Nanobody design against an Hpt domain-containing protein

The target is an Hpt domain-containing protein from Lachnospiraceae: MLLKECYDSFGGSYETIMQRLPREETVKKFALKFLSDPSFGDLHKALECGDYERAFLAAHSLKGVSSNLAFARLSISSGELTELLRDRESRIPDEESCRELFERVTTDYEAVTKALMELEQNSEADV

The starting nanobody, numbered sequentially along its chain: QVKLQESGGGLVQPGGSLRLSCASSVPISDSARLGWYRQAPGKQRELVAGIINGVVKYYADSVKGRFTISRDDAKNTVFLQMNSLTTEDTAVYYCNAKDSDDDDDYDYWGQGTQVTVSS

Backbone model:
């Protein structure tokens, strides 16, 4: 799998990341480290526990890492969840909206991680 | 130091089931990527199933719907339930745990367990 095809498959911006990191080997190295980023796992656990402060922090981190790596679709969905979870007045977010946005984040995260694992496996085979 | 040991392999008829286990010498962090790989004779090692962030599960297309990866509550054992086995599933199966932290990258492999699907 080519790096551009990988980014296209999950709605990432290959053009954006190549402007930031002009060598594909550098982009690949940092993209693959995302597979060990804890933000999604932290988000999932926090939402299961109803810990909306921790959920906000995890969603915000996921948005930031996704944006830095030009994972545009995931950055948008995690950003929408971040704004829903932003606690300005100790409000509990609407549970239906939270579930719907989290499902979108999950779908986008799974698309990214599947493509990155396929990219990683093909690179190990080419060596 | 993490040490991984697979068990549960063996000879099974087509259509049968096996459950592989991977015992870890220490509990494995949720930040680690857990995986089962397999390698048939003359073929490259391939990722079969994985757990990312303790919650997100991945399956290769060739096993989706038939295999299930899981882990125990103590986080020191990883399982692969293999149903509806075919001769194409014959391989050595390896357990793997990866963690990529700043300067402390971990990539640990078990010794492998043989699965043979034959009439």
């Amino acid at each position: 799998m080519l790096l551009k095809e990988c980014y296209d498959s999950f709605g990432g911006s290959y053009e954006t990341i190549m402007q930031r990191l002009p060598r594909e080997e550098t982009v690949k190295k940092f993209a693959l480290k995302f597979l060990s980023d804890p933000s999604f796992g932290d988000l999932h656990k926090a939402l299961e526990c109803g810990d909306y402060e921790r959920a906000f922090l995890a969603a915000h981190s996921l948005k930031g890492v996704s944006s830095n790596l030009a994972f545009a679709r995931l950055s948008i969905s995690s950003g929408e969840l971040t704004e829903l979870l932003r606690d300005r007045e100790s409000r509990i977010p609407d549970e239906e909206s939270c579930r719907e946005l989290f499902e979108r984040v999950t779908t986008d995260y799974e698309a990214v991680t599947k493509a990155l694992m396929e990219l990683e496996q093909n690179s190990e085979a080419d060596v | 130091q993490v040490k991984l040991q697979e068990s549960g392999g063996g000879l099974v008829q087509p259509g049968g089931s096996l459950r592989l286990s991977c015992a870890s010498s220490v509990p494995i962090s949720d930040s680690a990527r857990l995986g089962w790989y397999r390698q048939a004779p003359g073929k490259q090692r391939e990722l079969v199933a994985g757990i990312i962030n303790g919650v997100v599960k991945y399956y290769a297309d060739s096993v989706k719907g038939r295999f299930t990866i899981s882990r125990d509550d103590a986080k020191n054992t990883v399982f692969l339930q293999m149903n509806s086995l075919t001769t194409e599933d014959t391989a050595v199966y390896y357990c793997n745990a990866k963690d990529s932290d700043d300067d402390d990258d971990y990539d640990y492999w078990g010794q492998g367990t043989q699965v043979t699907v034959s009439s």

All structures and binding effects described here are inferred by computation, not observed in experiments.

1. N53S and Y58H, both in the binder's CDR2, greatly improve predicted binding over the start. N53 touches target P38 and G41 and hydrogen bonds to Y109 and the D37 backbone; serine keeps only the Y109 bond and packs against that residue. Y58 rests on target K114 and M117, while histidine also reaches E110 and hydrogen bonds to T113. The gain comes despite a lost salt bridge between binder D61 and target K114, and both substitutions enter the working design.

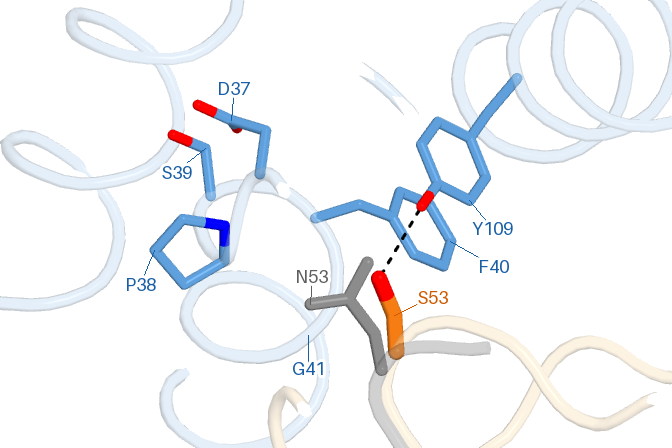
N53S beside target D37, P38, G41 and Y109, with the old side chain gray, the new one orange and target residues blue. In every panel, a dashed line is a polar contact in that particular model; only those that persist from model to model count as bonds in the text.

2. With S53G and V55F in CDR2, predicted binding is reduced. Glycine has no hydroxyl to offer target Y109 and only grazes the surface. Phenylalanine keeps valine's contacts with target F40 and H44 and adds F102, but the extra packing brings no net benefit in this pair.

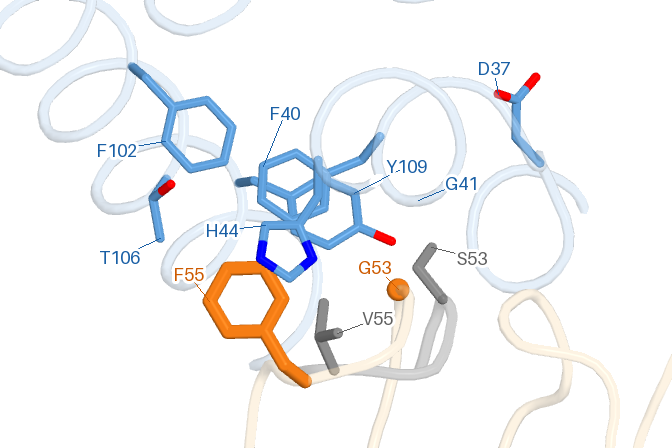
V55F and S53G with target F40, H44, F102 and Y109.

3. V56Q in CDR2 and S100M in CDR3 reduce predicted binding. V56 packs against target F40, Y109 and E110; glutamine gains a hydrogen bond to E110 but leaves F40. Where S100 only brushes target S36, M100 bonds through its backbone to K33 and S36. Binder S53 also trades its Y109 bond for bonds to the target backbone. The new polar contacts may not repay what is lost at the two aromatic residues.

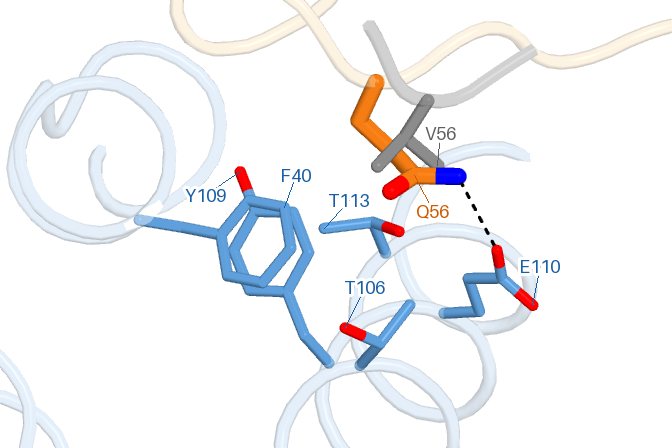
V56Q among target F40, Y109, E110 and T113.

4. V55S improves predicted binding and joins the working design. Valine's packing on target F40 and H44 gives way to a hydrogen bond with H44, suggesting that a small polar group suits this spot. Elsewhere, binder I52 shifts from target Y109 to L35, and binder S100 gains a hydrogen bond to target S36.

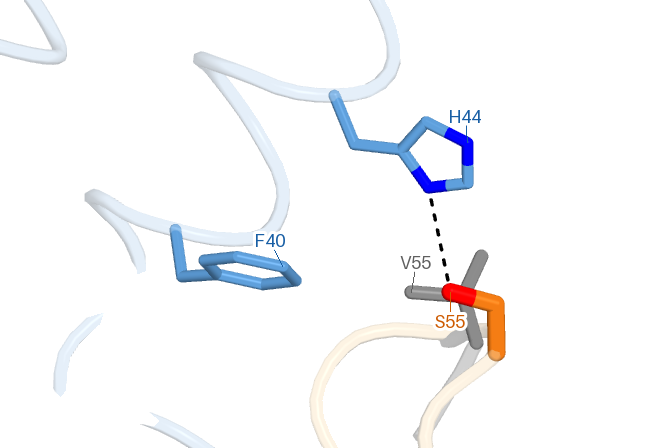
V55S next to target F40 and H44.

5. Restoring the original tyrosine with H58Y reduces predicted binding sharply. Histidine contacts target E110, T113, K114 and M117, whereas tyrosine keeps only M117 and loses the T113 hydrogen bond. Binder S55 also loses its bond to target H44. This isolates the value of H58: its smaller ring probably sits against the helix with a nitrogen well placed for T113.

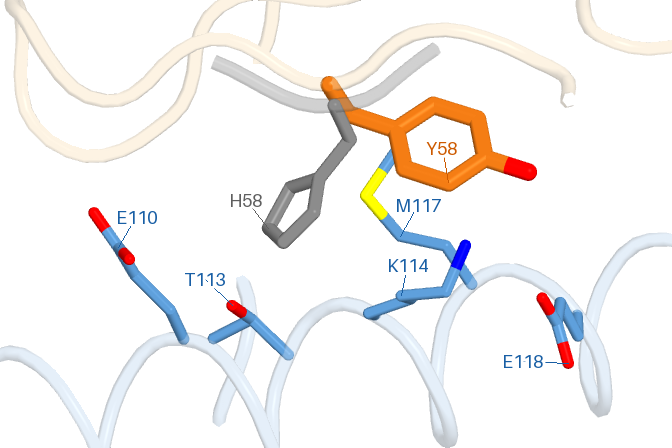
H58Y against target E110, T113, K114 and M117.

6. D30L in CDR1 and I52L in CDR2 cause a large drop in predicted binding. Leucine at 30 cannot replace aspartate's salt bridge to target K45 and finds no lasting contact. L52 keeps isoleucine's contacts with target L35 and T113 and adds M117, but binder S53 and S55 both lose their hydrogen bonds. The missing charge, a displaced CDR2 or both could be responsible.

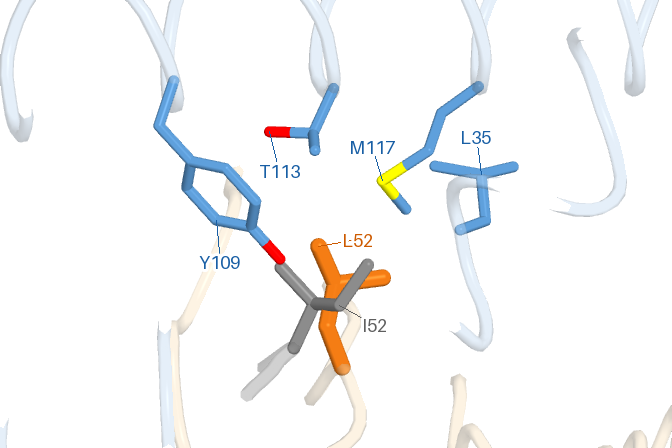
I52L among target L35, Y109, T113 and M117.

7. When I52V is paired with D102P in CDR3, predicted binding is reduced. Valine packs on target Y109 and M117 in place of L35 and T113. Binder position 102 makes no steady contact before or after, yet nearby D105 loses its salt bridge to target K33. Proline may reshape the loop, though the pair does not separate the two effects.

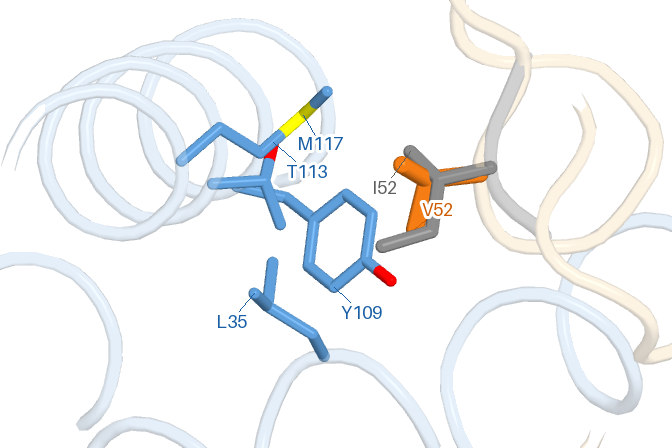
I52V with target L35, Y109, T113 and M117.

8. S53K alone greatly reduces predicted binding. Serine packs against and hydrogen bonds to target Y109, but with lysine the complex has no reliable modelled arrangement. A long, charged side chain is probably hard to accommodate so close to the target surface.

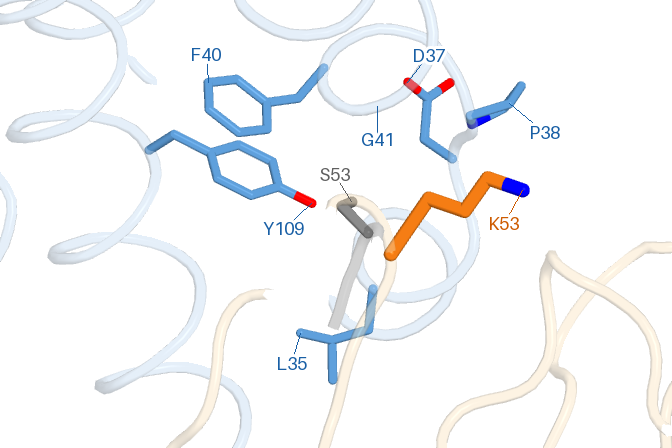
S53K near target D37, P38, F40 and Y109.

9. Combining R33V in CDR1 with H58Y leaves predicted binding much reduced. In the working design, binder R33 packs on target L35 and forms a salt bridge with E120, while H58 bonds to T113. The variant cannot be placed with confidence. Since H58Y is costly by itself, this says little about valine.

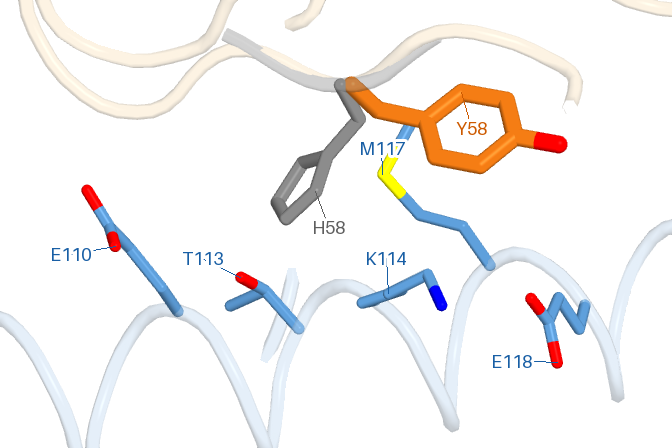
H58Y, laid onto the earlier design's pose, with target E110, T113, K114 and M117.

10. S100Y reduces predicted binding. Serine's hydrogen bond to target S36 becomes a glancing contact, and the salt bridge from binder D105 to target K33 disappears. The bulky ring seems unable to put its hydroxyl where serine does, and may disturb the rest of CDR3.

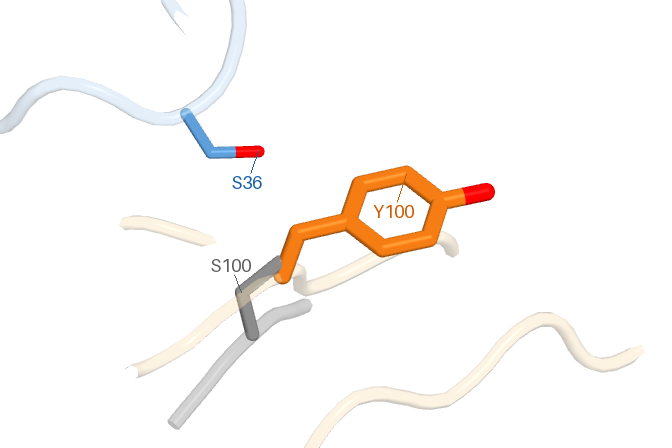
S100Y beside target S36.

11. With R33V on its own, predicted binding falls steeply. Arginine's contacts with target L35 and E120 give way to a complex too uncertain to interpret. Valine removes the charge and also adds branching next to the backbone, and this result cannot tell us which matters.

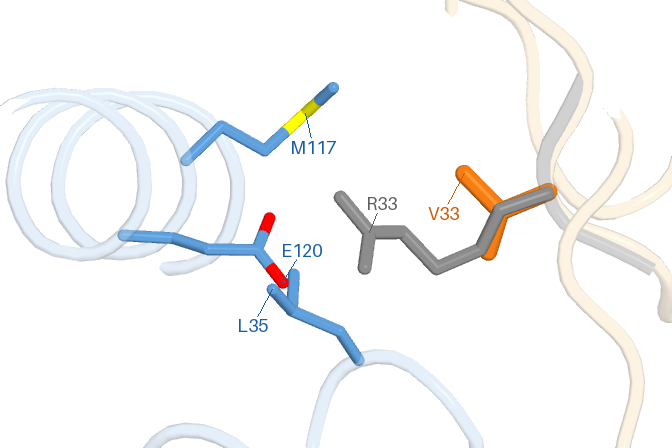
R33V, laid onto the earlier design's pose, with target L35, M117 and E120.

12. I52M and H58E together reduce predicted binding severely, leaving no dependable model of the complex. Methionine puts a longer, flexible chain where isoleucine packs on target L35 and T113. Glutamate replaces the ring that bonds to target T113 and could be repelled by E110, though neither substitution can be blamed individually.

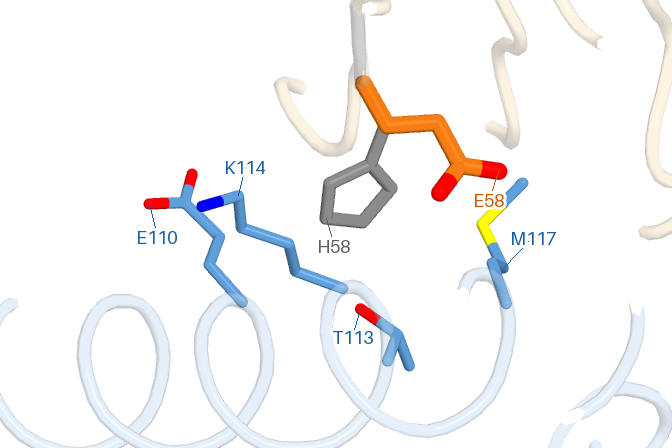
H58E, laid onto the earlier design's pose, with target E110, T113, K114 and M117.

13. For D30Y with I52W, predicted binding is again greatly reduced, and the binder's placement is uncertain. Tyrosine removes the charge that pairs with target K45. Tryptophan may simply be too large for the space isoleucine fills between target L35 and T113.

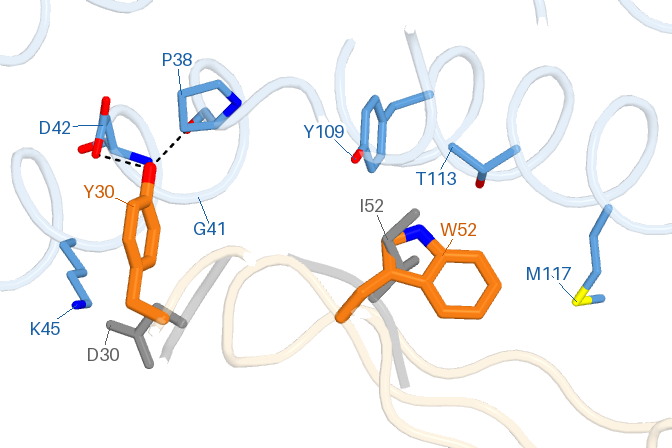
I52W and D30Y with target K45, Y109, T113 and M117.

14. I52Y and S100A bring a large reduction in predicted binding, with no trustworthy new contacts to examine. Alanine lacks the hydroxyl that bonds to target S36. Tyrosine, like tryptophan, may crowd the site by target L35 and T113, although both rings come with a second substitution.

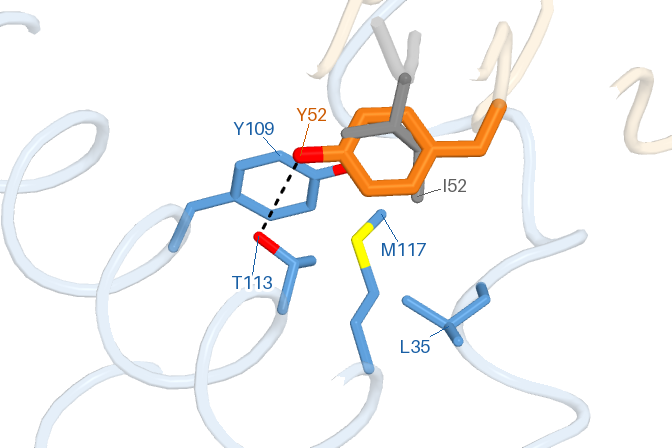
I52Y among target L35, Y109, T113 and M117.

15. With I52L and H58S, predicted binding is far weaker and the complex is unresolved. Serine is probably too short to reproduce histidine's contacts from target E110 to M117. Leucine moves the branch point of the side chain facing target L35 and T113, and is common to this design and design 6.

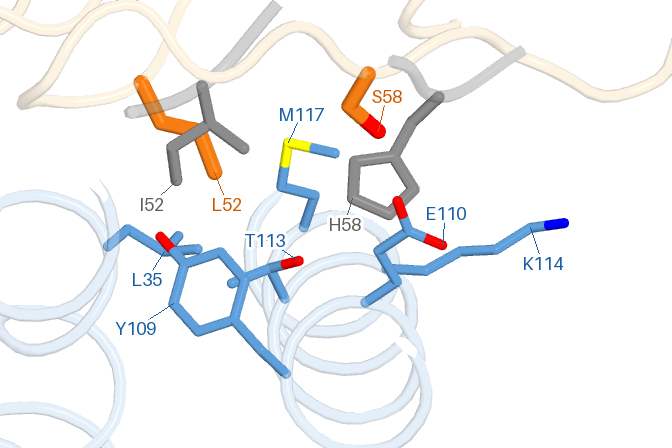
I52L and H58S with target L35, Y109, T113, K114 and M117.

16. S53Q strongly reduces predicted binding. Glutamine abandons target Y109 and hydrogen bonds to the backbone of S36 and D37. Binder S55, V56 and S100 lose contacts with target H44, E110 and S36, respectively. Taken with lysine, this suggests that a long side chain at 53 pushes the surrounding interface out of position.

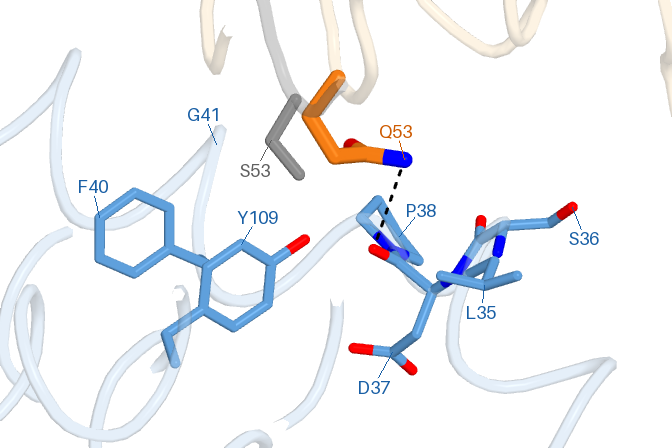
S53Q near target S36, D37, P38 and Y109.

17. R33A with I52V improves predicted binding, and both enter the working design. Alanine keeps contact with target L35 without arginine's salt bridge to E120, while V52 retains T113 and exchanges L35 for Y109. Binder S31 now packs on target P38, and framework Y37 reaches E120 and bonds to the M117 backbone. Binder S55 loses its H44 bond, and H58 leaves M117. Two smaller side chains may let the framework settle closer, but neither earns the credit alone. The salt bridge from position 33 is evidently dispensable here, so the R33V result may reflect valine's shape.

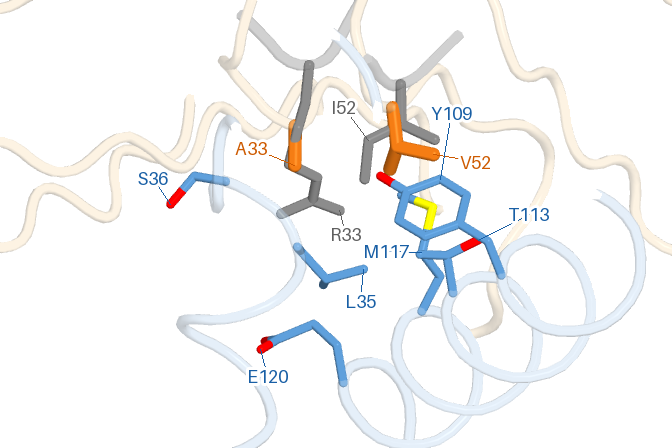
I52V and R33A with target L35, Y109, T113, M117 and E120.

Design 17 is the best overall, carrying R33A, I52V, N53S, V55S and H58 from the Y58H substitution. Its modelled interface is confident, and its predicted binding is greatly improved over the start.

The final sequence: QVKLQESGGGLVQPGGSLRLSCASSVPISDSAALGWYRQAPGKQRELVAGIVSGSVKHYADSVKGRFTISRDDAKNTVFLQMNSLTTEDTAVYYCNAKDSDDDDDYDYWGQGTQVTVSS

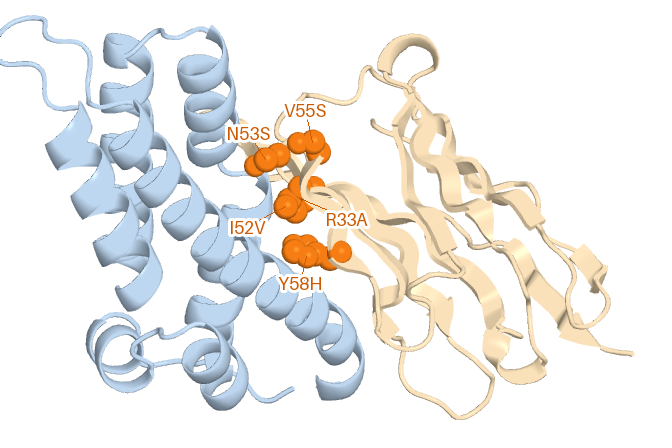
The whole final complex, with the target pale blue, the binder pale orange and side chains that differ from the start as orange spheres.

The predictions favor a compact CDR2 against the target helix running from Y109 to M117. The clearest preferences are serine at binder position 53, bonding to target Y109, and histidine at 58, bonding to T113. A small branched hydrophobic residue suits 52, with valine favored in company with alanine at 33, and V56 covers target F40 and Y109. Serine is preferred to valine at 55, although its bond to target H44 does not persist.

Around this core, the modelled interface pairs binder D30 with target K45, D105 with target K33, and S100 with target S36. Binder R45 and K98 form salt bridges with target E120, though binder D107 puts a like charge nearby, and framework Y37 and L47 contact target M117 and Q121. Of these surrounding positions, only 100 is tested alone.

The predictions argue against long side chains at binder position 53, tyrosine at 58 or 100, and valine at 33. With less certainty, because the evidence comes from paired substitutions, they also disfavor leucine, methionine or aromatic rings at 52, glutamate or serine at 58, and removing the charge at 30.